# Mutations in a nanobody modelled against a DUF1320 protein

The target was a DUF1320 domain-containing protein from Pseudomonadaceae.

Target sequence: MSYANFEDYRNEFGDDDRPSDDAETRVVRAIERASRLADTYIRSNGITVPLTDPVAIGDVRGPVLDIARYNAWPDTDTENLRKRYEDAIAFFEGIAAGKIHLISNGQVTTGSKLTNIRLFRA

Starting nanobody, numbered sequentially rather than by an antibody scheme: EVQLQASGGGLVQPGGSLRLSCAASGIDVRDYLLSWYRQAPGKQREVVATIFLLGTTKYQDSVEGRFTISRDMAKNTVYLQMNSLKPEDTAVYFCNALDPLFSGEEYWGQGTQVTVSS

The two are predicted to dock like this:
């Protein structure tokens, strides 16, 4: 279960990969791994994973793509790529710490189904 | 090869304390999400505490305020300090390391038994 697809990756980063099946397969696997990593952070705050709300998925898509890009090309380590990766990790760590909240249908998700949501003031 | 070696379990009276240690080799603990899990007889394995890459800690509600997860990067070791132990903390405890990069691999230590009884 992934929070983004290859087209999302291409739309975000442009034509930065080789036009081959190997490149697409590598990116898709990186997105899958990044999505599982995101779930580890998200469920640590009691939120049910995988996410099913399109708004919440949209909120995590960018950070997932940044992690996936950094992971897909391990021999390419530029300051910009590392910075985006670190920012994405900080985003998910902010969710785990309760400092960043996922918003679903106008409600803040805090580790429970909507019927049990507790609001936190960051 | 990656190895996680958990130790420090034992028999303790209610209200007592134990410190579990998980020595890692083949990985650098600063690069991994590190957790302690526990499994009581007849129950599913459950996460007890996690320390994330930037040092954020999270605890299961039933242990918050009593347990502390920490890491010592010089010794490449993860700890669980367990204070004010209760009979319901009786379980086998496992350490876990999750690779946030490339492989997404997850490593488990051998369990260490904690028994809390009068």
């Amino acid at each position: 279960m992934s929070y983004a697809n290859f087209e999302d990756y291409r739309n975000e980063f442009g034509d930065d990969d080789r036009p081959s099946d190997d490149a697409e397969t590598r990116v898709v696997r990186a997105i899958e791994r990044a999505s599982r990593l995101a779930d580890t952070y998200i469920r640590s705050n009691g939120i049910t994973v995988p996410l099913t709300d399109p708004v919440a998925i949209g909120d995590v898509r960018g950070p997932v793509l940044d992690i996936a890009r950094y992971n897909a090309w391990p021999d390419t380590d530029t300051e910009n790529l590392r910075k985006r990766y670190e920012d994405a990790i900080a985003f998910f760590e902010g969710i785990a710490a309760g400092k960043i909240h996922l918003i679903s249908n106008g409600q803040v998700t805090t580790g429970s189904k909507l019927t049990n949501i507790r609001l936190f003031r960051a | 090869e990656v190895q996680l070696q958990a130790s420090g379990g034992g028999l303790v009276q209610p209200g007592g304390s134990l410190r579990l240690s998980c020595a890692a080799s083949g990985i650098d603990v600063r690069d991994y999400l590190l957790s302690w899990y526990r499994q009581a007889p007849g129950k599913q394995r459950e996460v007890v505490a996690t320390i994330f890459l930037l040092g954020t800690t999270k605890y299961q509600d039933s242990v918050e305020g009593r347990f502390t997860i920490s890491r010592d990067m010089a010794k490449n070791t993860v700890y669980l300090q367990m204070n004010s132990l209760k009979p319901e903390d009786t379980a086998v405890y496992f350490c876990n390391a999750l690779d946030p990069l490339f492989s997404g691999e997850e490593y488990w230590g051998q369990g260490t038994q904690v028994t809390v009884s009068s």

All structures and binding effects reported here, however plausible, were computed rather than measured.

Variant 1. Following p.Leu33Gln, p.Thr56Ile and p.Leu101Arg, predicted affinity fell sharply relative to the starting design, the first incumbent. Binder Leu33 in CDR1 had rested against target Leu37, Thr40 and Tyr41, and Leu101 in CDR3 against target Tyr70 and Tyr85. Thr56 in CDR2 had hydrogen-bonded to target Glu93 through both backbone and side chain. The mutations removed that hydroxyl and made both leucine sites polar, but no reliable complex emerged to show which change mattered.

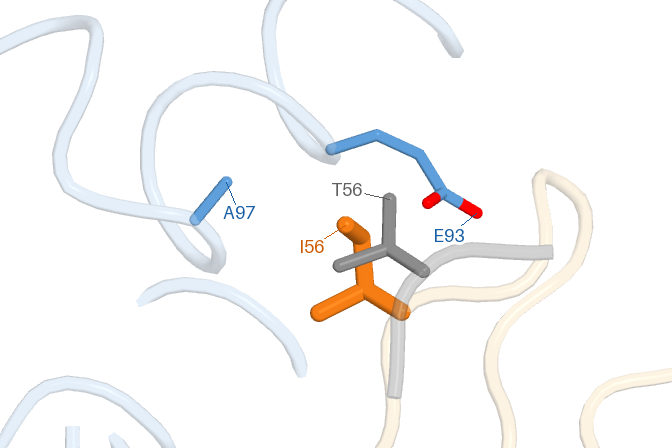
Close-up of p.Thr56Ile with target Glu93 and Ala97, showing the old side chain in gray, the new one in orange and target residues in blue. These views use one predicted model apiece and draw its polar contacts as dashes; the text goes by what most predictions agree on, which may be fewer bonds.

Variant 2. The p.Leu33Asn, p.Thr56Tyr variant was predicted to associate far less readily than the incumbent, and its placement was uncertain. Asparagine offered less nonpolar surface than leucine to target Leu37 and Tyr41. Tyrosine retained a hydroxyl, but probably too far from the backbone to reproduce the threonine's bond to target Glu93.

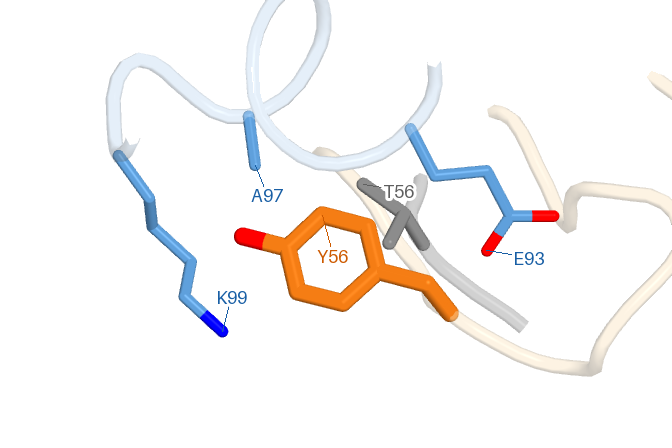
Close-up of p.Thr56Tyr with target Glu93, Ala97 and Lys99.

Variant 3. With p.Leu54Asp, the binder gripped the target much worse in the model, and no dependable binding mode was found. Leu54 in CDR2 had lain against target Ala90 and Glu93, with its backbone hydrogen-bonded to the latter. Aspartate would bring a negative charge beside that glutamate, making repulsion a likely cause.

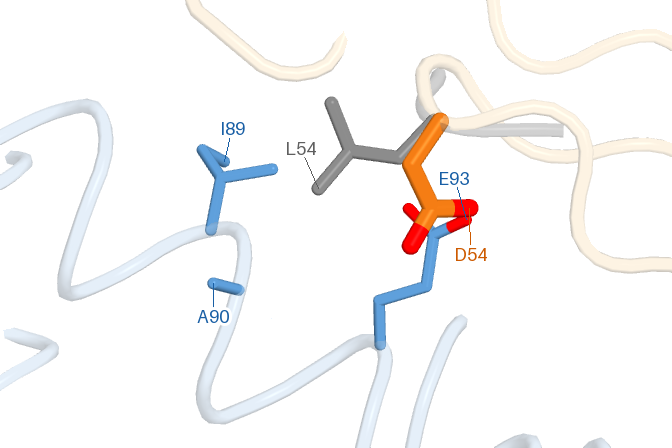
Close-up of p.Leu54Asp, overlaid on the earlier design's pose, with target Ile89, Ala90 and Glu93.

Variant 4. After p.Thr56Asp, computed affinity dropped far below the incumbent's, and the complex could not be modelled with confidence. Threonine had donated a hydrogen bond to target Glu93 and contacted target Ala97. A charged aspartate side chain cannot donate that bond and would repel the glutamate. All three replacements at this position thus suggested a need for a small, neutral donor, although only this one was tested alone.

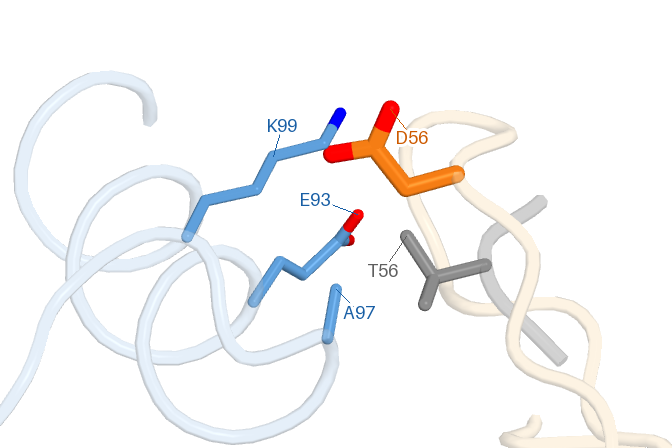
Close-up of p.Thr56Asp with target Glu93, Ala97 and Lys99.

Variant 5. The variant carrying p.Lys58Tyr and p.Pro100Leu was expected to associate much less readily than the incumbent. Lys58 in CDR2 had lain along target Ser44 and Ala96, hydrogen-bonding to Asn45 and the Ala96 backbone, an arrangement that a rigid aromatic ring might not match. Pro100 in CDR3 had contacted target Leu37. Without a trustworthy structure, the loss could not be assigned to either mutation.

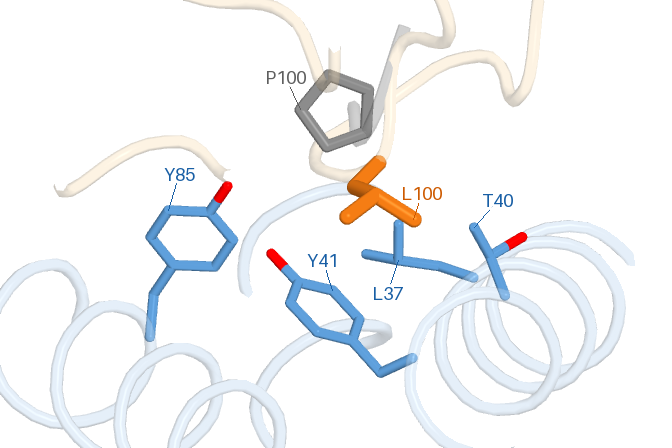
Close-up of p.Pro100Leu, overlaid on the earlier design's pose, with target Leu37, Thr40, Tyr41 and Tyr85.

Variant 6. With p.Phe52Asp and p.Leu101Phe, the predicted grip was far weaker, and the binder found no convincing position. Phe52 in CDR2 had covered target Tyr41, Ser44, Glu93 and Ala96. Aspartate removed that ring and placed another acid near Glu93. The larger side chain at binder position 101 may also have crowded target Tyr70 and Tyr85.

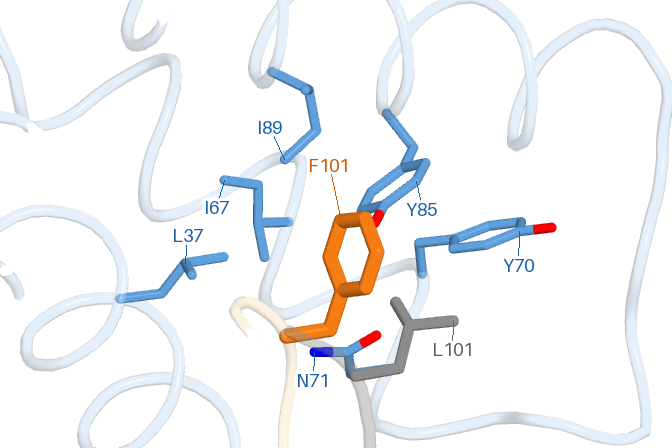
Close-up of p.Leu101Phe, overlaid on the earlier design's pose, with target Leu37, Ile67, Tyr70, Asn71, Tyr85 and Ile89.

Variant 7. Following p.Leu33Phe, p.Phe52His and p.Leu54Ser, modelled affinity decreased greatly against the incumbent. Binder Leu33 and Phe52 had both touched target Tyr41, so enlarging one while making the other more polar may have disturbed their shared fit. Serine also shortened the side chain beside target Ala90. The binding geometry remained unresolved, as did each mutation's contribution.

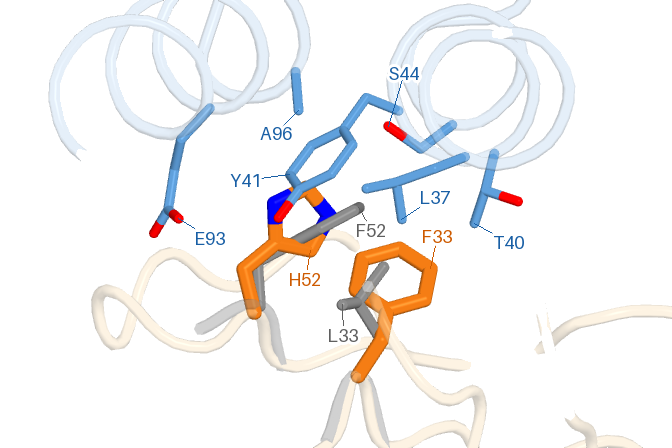
Close-up of p.Phe52His and p.Leu33Phe, overlaid on the earlier design's pose, with target Leu37, Thr40, Tyr41, Ser44, Glu93 and Ala96.

Variant 8. The p.Pro100Ile, p.Leu101Asn variant was predicted to associate more readily and became the incumbent. Whereas proline had reached only target Leu37, Ile100 also contacted Thr40 and Tyr41. Binder Asn101 gave up the leucine's contact with target Tyr70, stayed against Tyr85, and hydrogen-bonded to Asn71 and Tyr85. The binder also shifted: Leu54 reached target Ile89, Leu33 left target Leu37 and Tyr41, and Gly55 lost its backbone bond to target Glu93. Wider nonpolar coverage and a well-matched amide plausibly outweighed those losses, though neither mutation was tested alone.

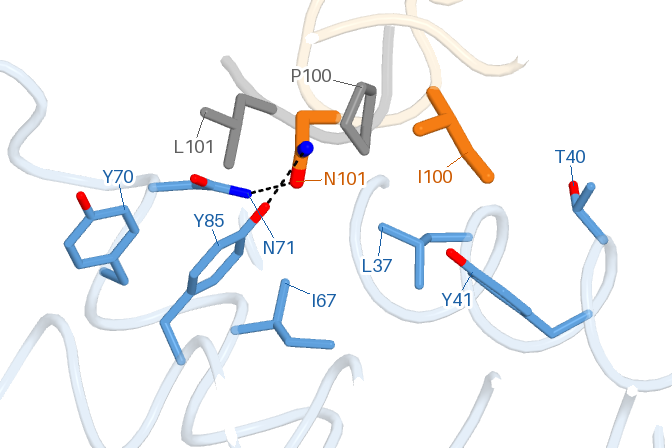
Close-up of p.Leu101Asn and p.Pro100Ile with target Leu37, Thr40, Tyr41, Ile67, Tyr70, Asn71 and Tyr85.

Variant 9. With p.Phe52Pro, the binder was computed to grip far worse than the new incumbent, and no credible pose was obtained. Proline could not replace the phenyl ring against target Tyr41, Ser44 and Glu93. It may also have distorted the adjoining CDR2 backbone that bonded to Glu93.

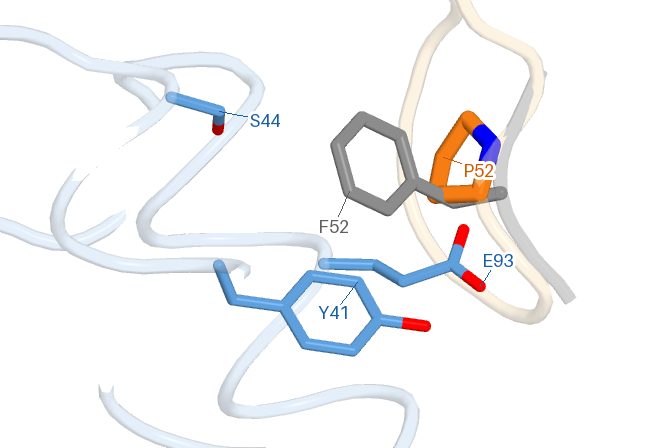
Close-up of p.Phe52Pro, overlaid on the earlier design's pose, with target Tyr41, Ser44 and Glu93.

Variant 10. After p.Leu53Glu and p.Phe102Leu, predicted affinity was far lower than the incumbent's. In CDR2, Glu53 kept the backbone bond to target Glu93 but exchanged contact with Ile89 for a hydrogen bond to Tyr85. In CDR3, Leu102 lay against target Arg33, Arg36 and Leu37, losing the phenylalanine's contact with Asn71 and its backbone bond to Arg33. Binder Ile100 also came away from target Leu37, Thr40 and Tyr41. The new contacts apparently did not repay the lost packing and the added charge near Glu93.

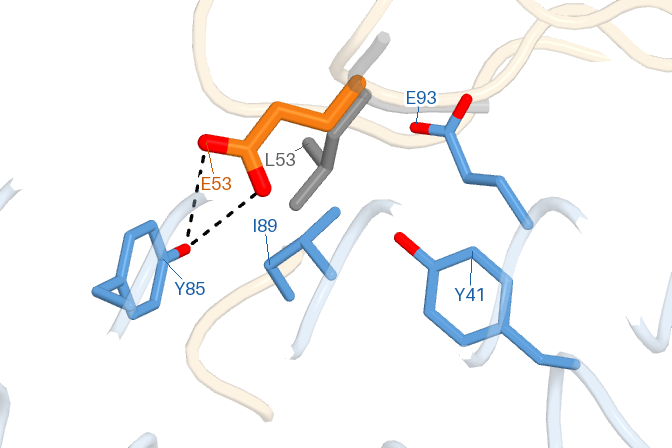
Close-up of p.Leu53Glu with target Tyr41, Tyr85, Ile89 and Glu93.

Variant 11. The p.Leu33Tyr variant was expected to associate far less readily than the incumbent and could not be placed reliably. Binder Leu33 by then only grazed target Thr40, so lost contacts did not explain the result. Tyrosine may have been too bulky for the space, or may have disturbed neighbouring binder loops.

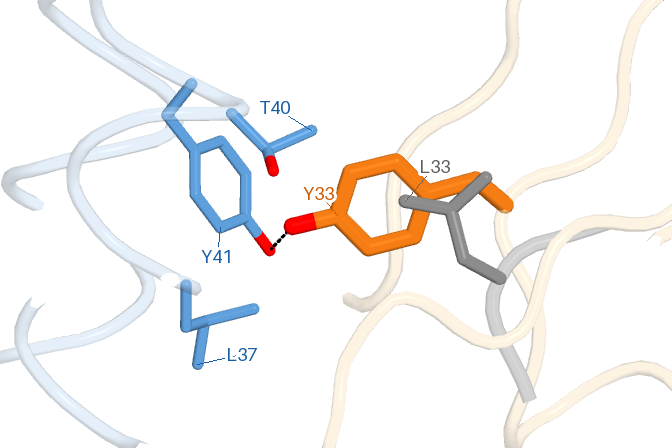
Close-up of p.Leu33Tyr with target Leu37, Thr40 and Tyr41.

Variant 12. With p.Tyr32His, p.Leu54Gly and p.Gly104Phe, the modelled grip improved, and all three mutations were carried forward. In CDR3, where glycine had made no lasting contact, Phe104 lay against target Arg33, Arg36, Leu37 and Phe120. Aromatic rings pair well with both arginine and nonpolar side chains, so this was a plausible, though not isolated, source of the gain. Binder Gly54 lost the leucine's packing against target Ile89, Ala90 and Glu93 but kept the backbone bond to Glu93, showing that the side chain was dispensable here. CDR1 position 32 made no persistent contact before or after. Elsewhere, framework Val47 reached target Ile117, while binder Phe52 and Thr56 ceased packing against target Glu93.

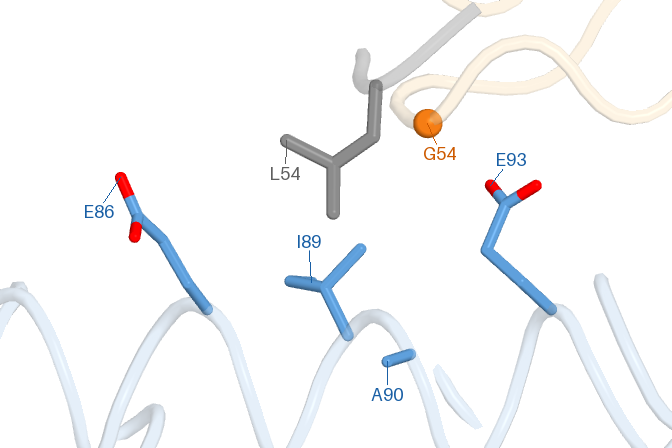
Close-up of p.Leu54Gly with target Glu86, Ile89, Ala90 and Glu93.

Variant 13. Following p.Phe52Tyr and p.Leu53Phe, computed affinity fell steeply relative to the incumbent, leaving no well-defined complex. Binder Phe52 had sat against target Tyr41 and Ser44. Leu53 had contacted target Ile89 while its backbone bonded to Tyr41 and Glu93. Both replacements added bulk, which may have held CDR2 too far from the target for those bonds.

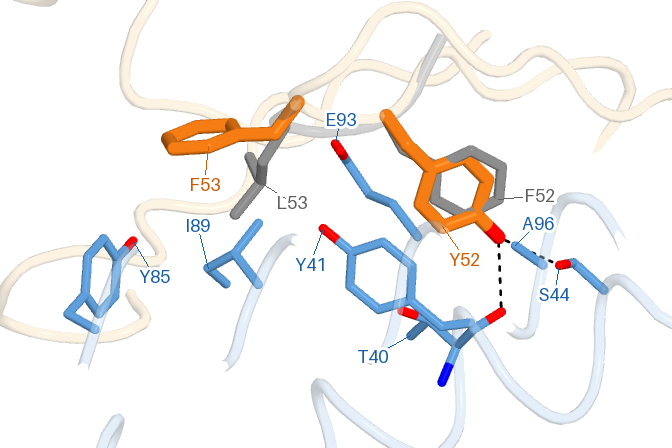
Close-up of p.Phe52Tyr and p.Leu53Phe with target Thr40, Tyr41, Ser44, Tyr85, Ile89, Glu93 and Ala96.

Variant 14. The variant combining p.Leu53Met, p.Leu98Phe and p.Phe104Asp was predicted to associate much less readily than the incumbent. Binder Met53 only brushed the surface around target Ile89 and lacked the backbone bonds to Tyr41 and Glu93. In CDR3, Phe98 contacted target Phe120 as leucine had, while Asp104 traded broad aromatic packing for a salt bridge to target Arg36. Binder Lys58 gained a bond to the target Ser44 backbone, but framework Asp61 lost its salt bridge to target Lys113. The changes at positions 53 and 104 seemed the likeliest causes.

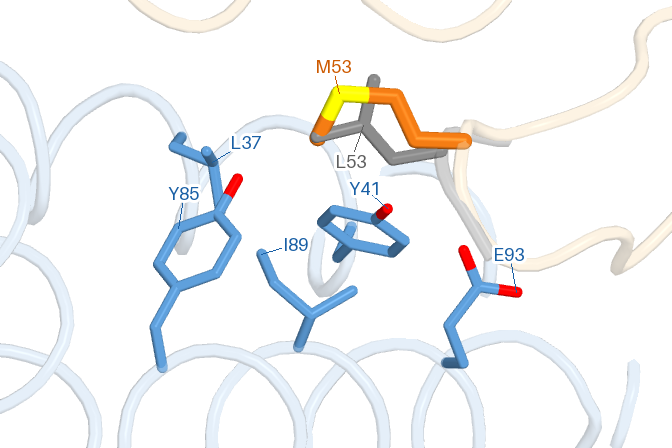
Close-up of p.Leu53Met with target Leu37, Tyr41, Tyr85, Ile89 and Glu93.

Variant 15. With p.Leu98Glu, the binder gripped the target better in the model and became the incumbent. Leucine had rested against target Phe120, whereas glutamate formed a salt bridge with Arg118 in the same target loop. Binder Lys58 lost its bond to target Asn45, and Phe104 its contact with target Phe120. Since this mutation was made alone, the gain belonged to it, most likely through charge pairing.

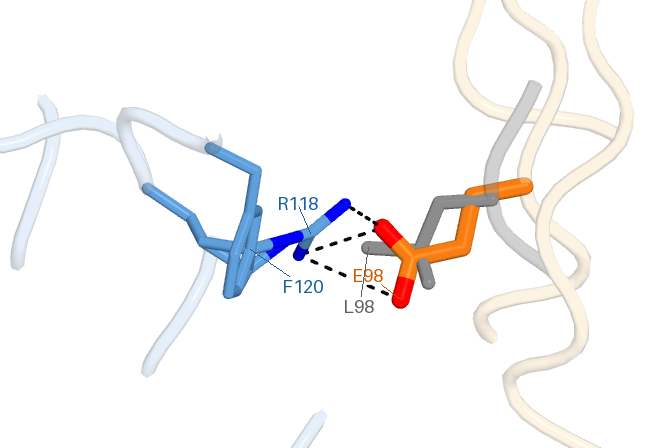
Close-up of p.Leu98Glu with target Arg118 and Phe120.

Variant 16. After p.Gly55Asn and p.Lys58Ile, predicted affinity decreased, and the incumbent was retained. CDR2 position 55 only skimmed target Glu93 with either residue. Lysine had spanned target Ser44, Ala96, Lys113 and Leu114 and bonded to the Ala96 backbone, whereas Ile58 contacted only Leu114 and Ile117. Binder Thr56 exchanged packing against target Ala97 for Glu93, and Glu98 gained a salt bridge to target Arg121. Losing the lysine's reach and hydrogen bond was the more apparent cost, although Asn55 may also have constrained the loop.

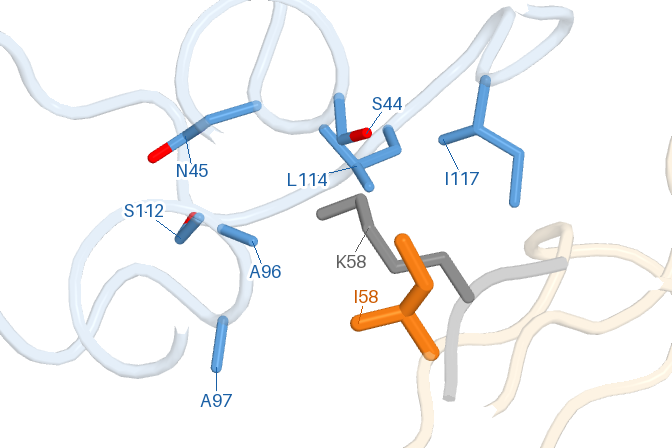
Close-up of p.Lys58Ile with target Ser44, Asn45, Ala96, Ala97, Ser112, Leu114 and Ile117.

The best design overall was variant 15, carrying p.Tyr32His, p.Leu54Gly, p.Leu98Glu, p.Pro100Ile, p.Leu101Asn and p.Gly104Phe. It was predicted to bind far better than the starting nanobody, with a confidently modelled interface.

Final sequence: EVQLQASGGGLVQPGGSLRLSCAASGIDVRDHLLSWYRQAPGKQREVVATIFLGGTTKYQDSVEGRFTISRDMAKNTVYLQMNSLKPEDTAVYFCNAEDINFSFEEYWGQGTQVTVSS

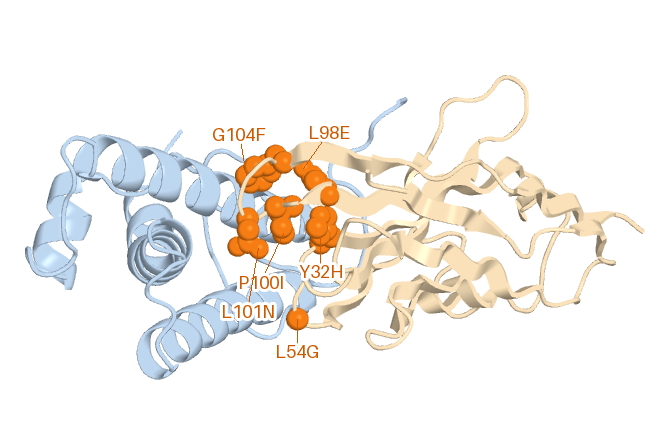
The whole final complex, with the target in pale blue, the binder in pale orange and side chains that differ from the start as orange spheres.

Taken together, the predictions favored a CDR2 that hydrogen-bonded to target Glu93 through the backbone at positions 53, 54 and 56 and through the Thr56 hydroxyl. Around these bonds they favored phenylalanine at 52 against target Tyr41 and Ser44, leucine at 53 against Ile89, and a long donor, lysine, at 58 reaching the Ala96 backbone. In CDR3 they favored a branched hydrophobe at 100 against target Leu37, a small amide at 101 for Asn71 and Tyr85, and aromatic rings at 102, against Asn71, and 104, against Arg33, Arg36 and Leu37. The target's C-terminal loop was matched by acids, with binder Glu98 and Glu106 pairing with Arg118 and binder Asp61 with Lys113, and by framework Val47 against target Leu114 and Leu119.

The predictions disfavored acids near target Glu93, proline at binder position 52 and tyrosine at 33. On the weaker evidence of combined mutations, they also disfavored other replacements of binder Leu33, Phe52, Leu53, Thr56 or Lys58, and giving up the ring at 102 or 104, even in exchange for a salt bridge at the latter.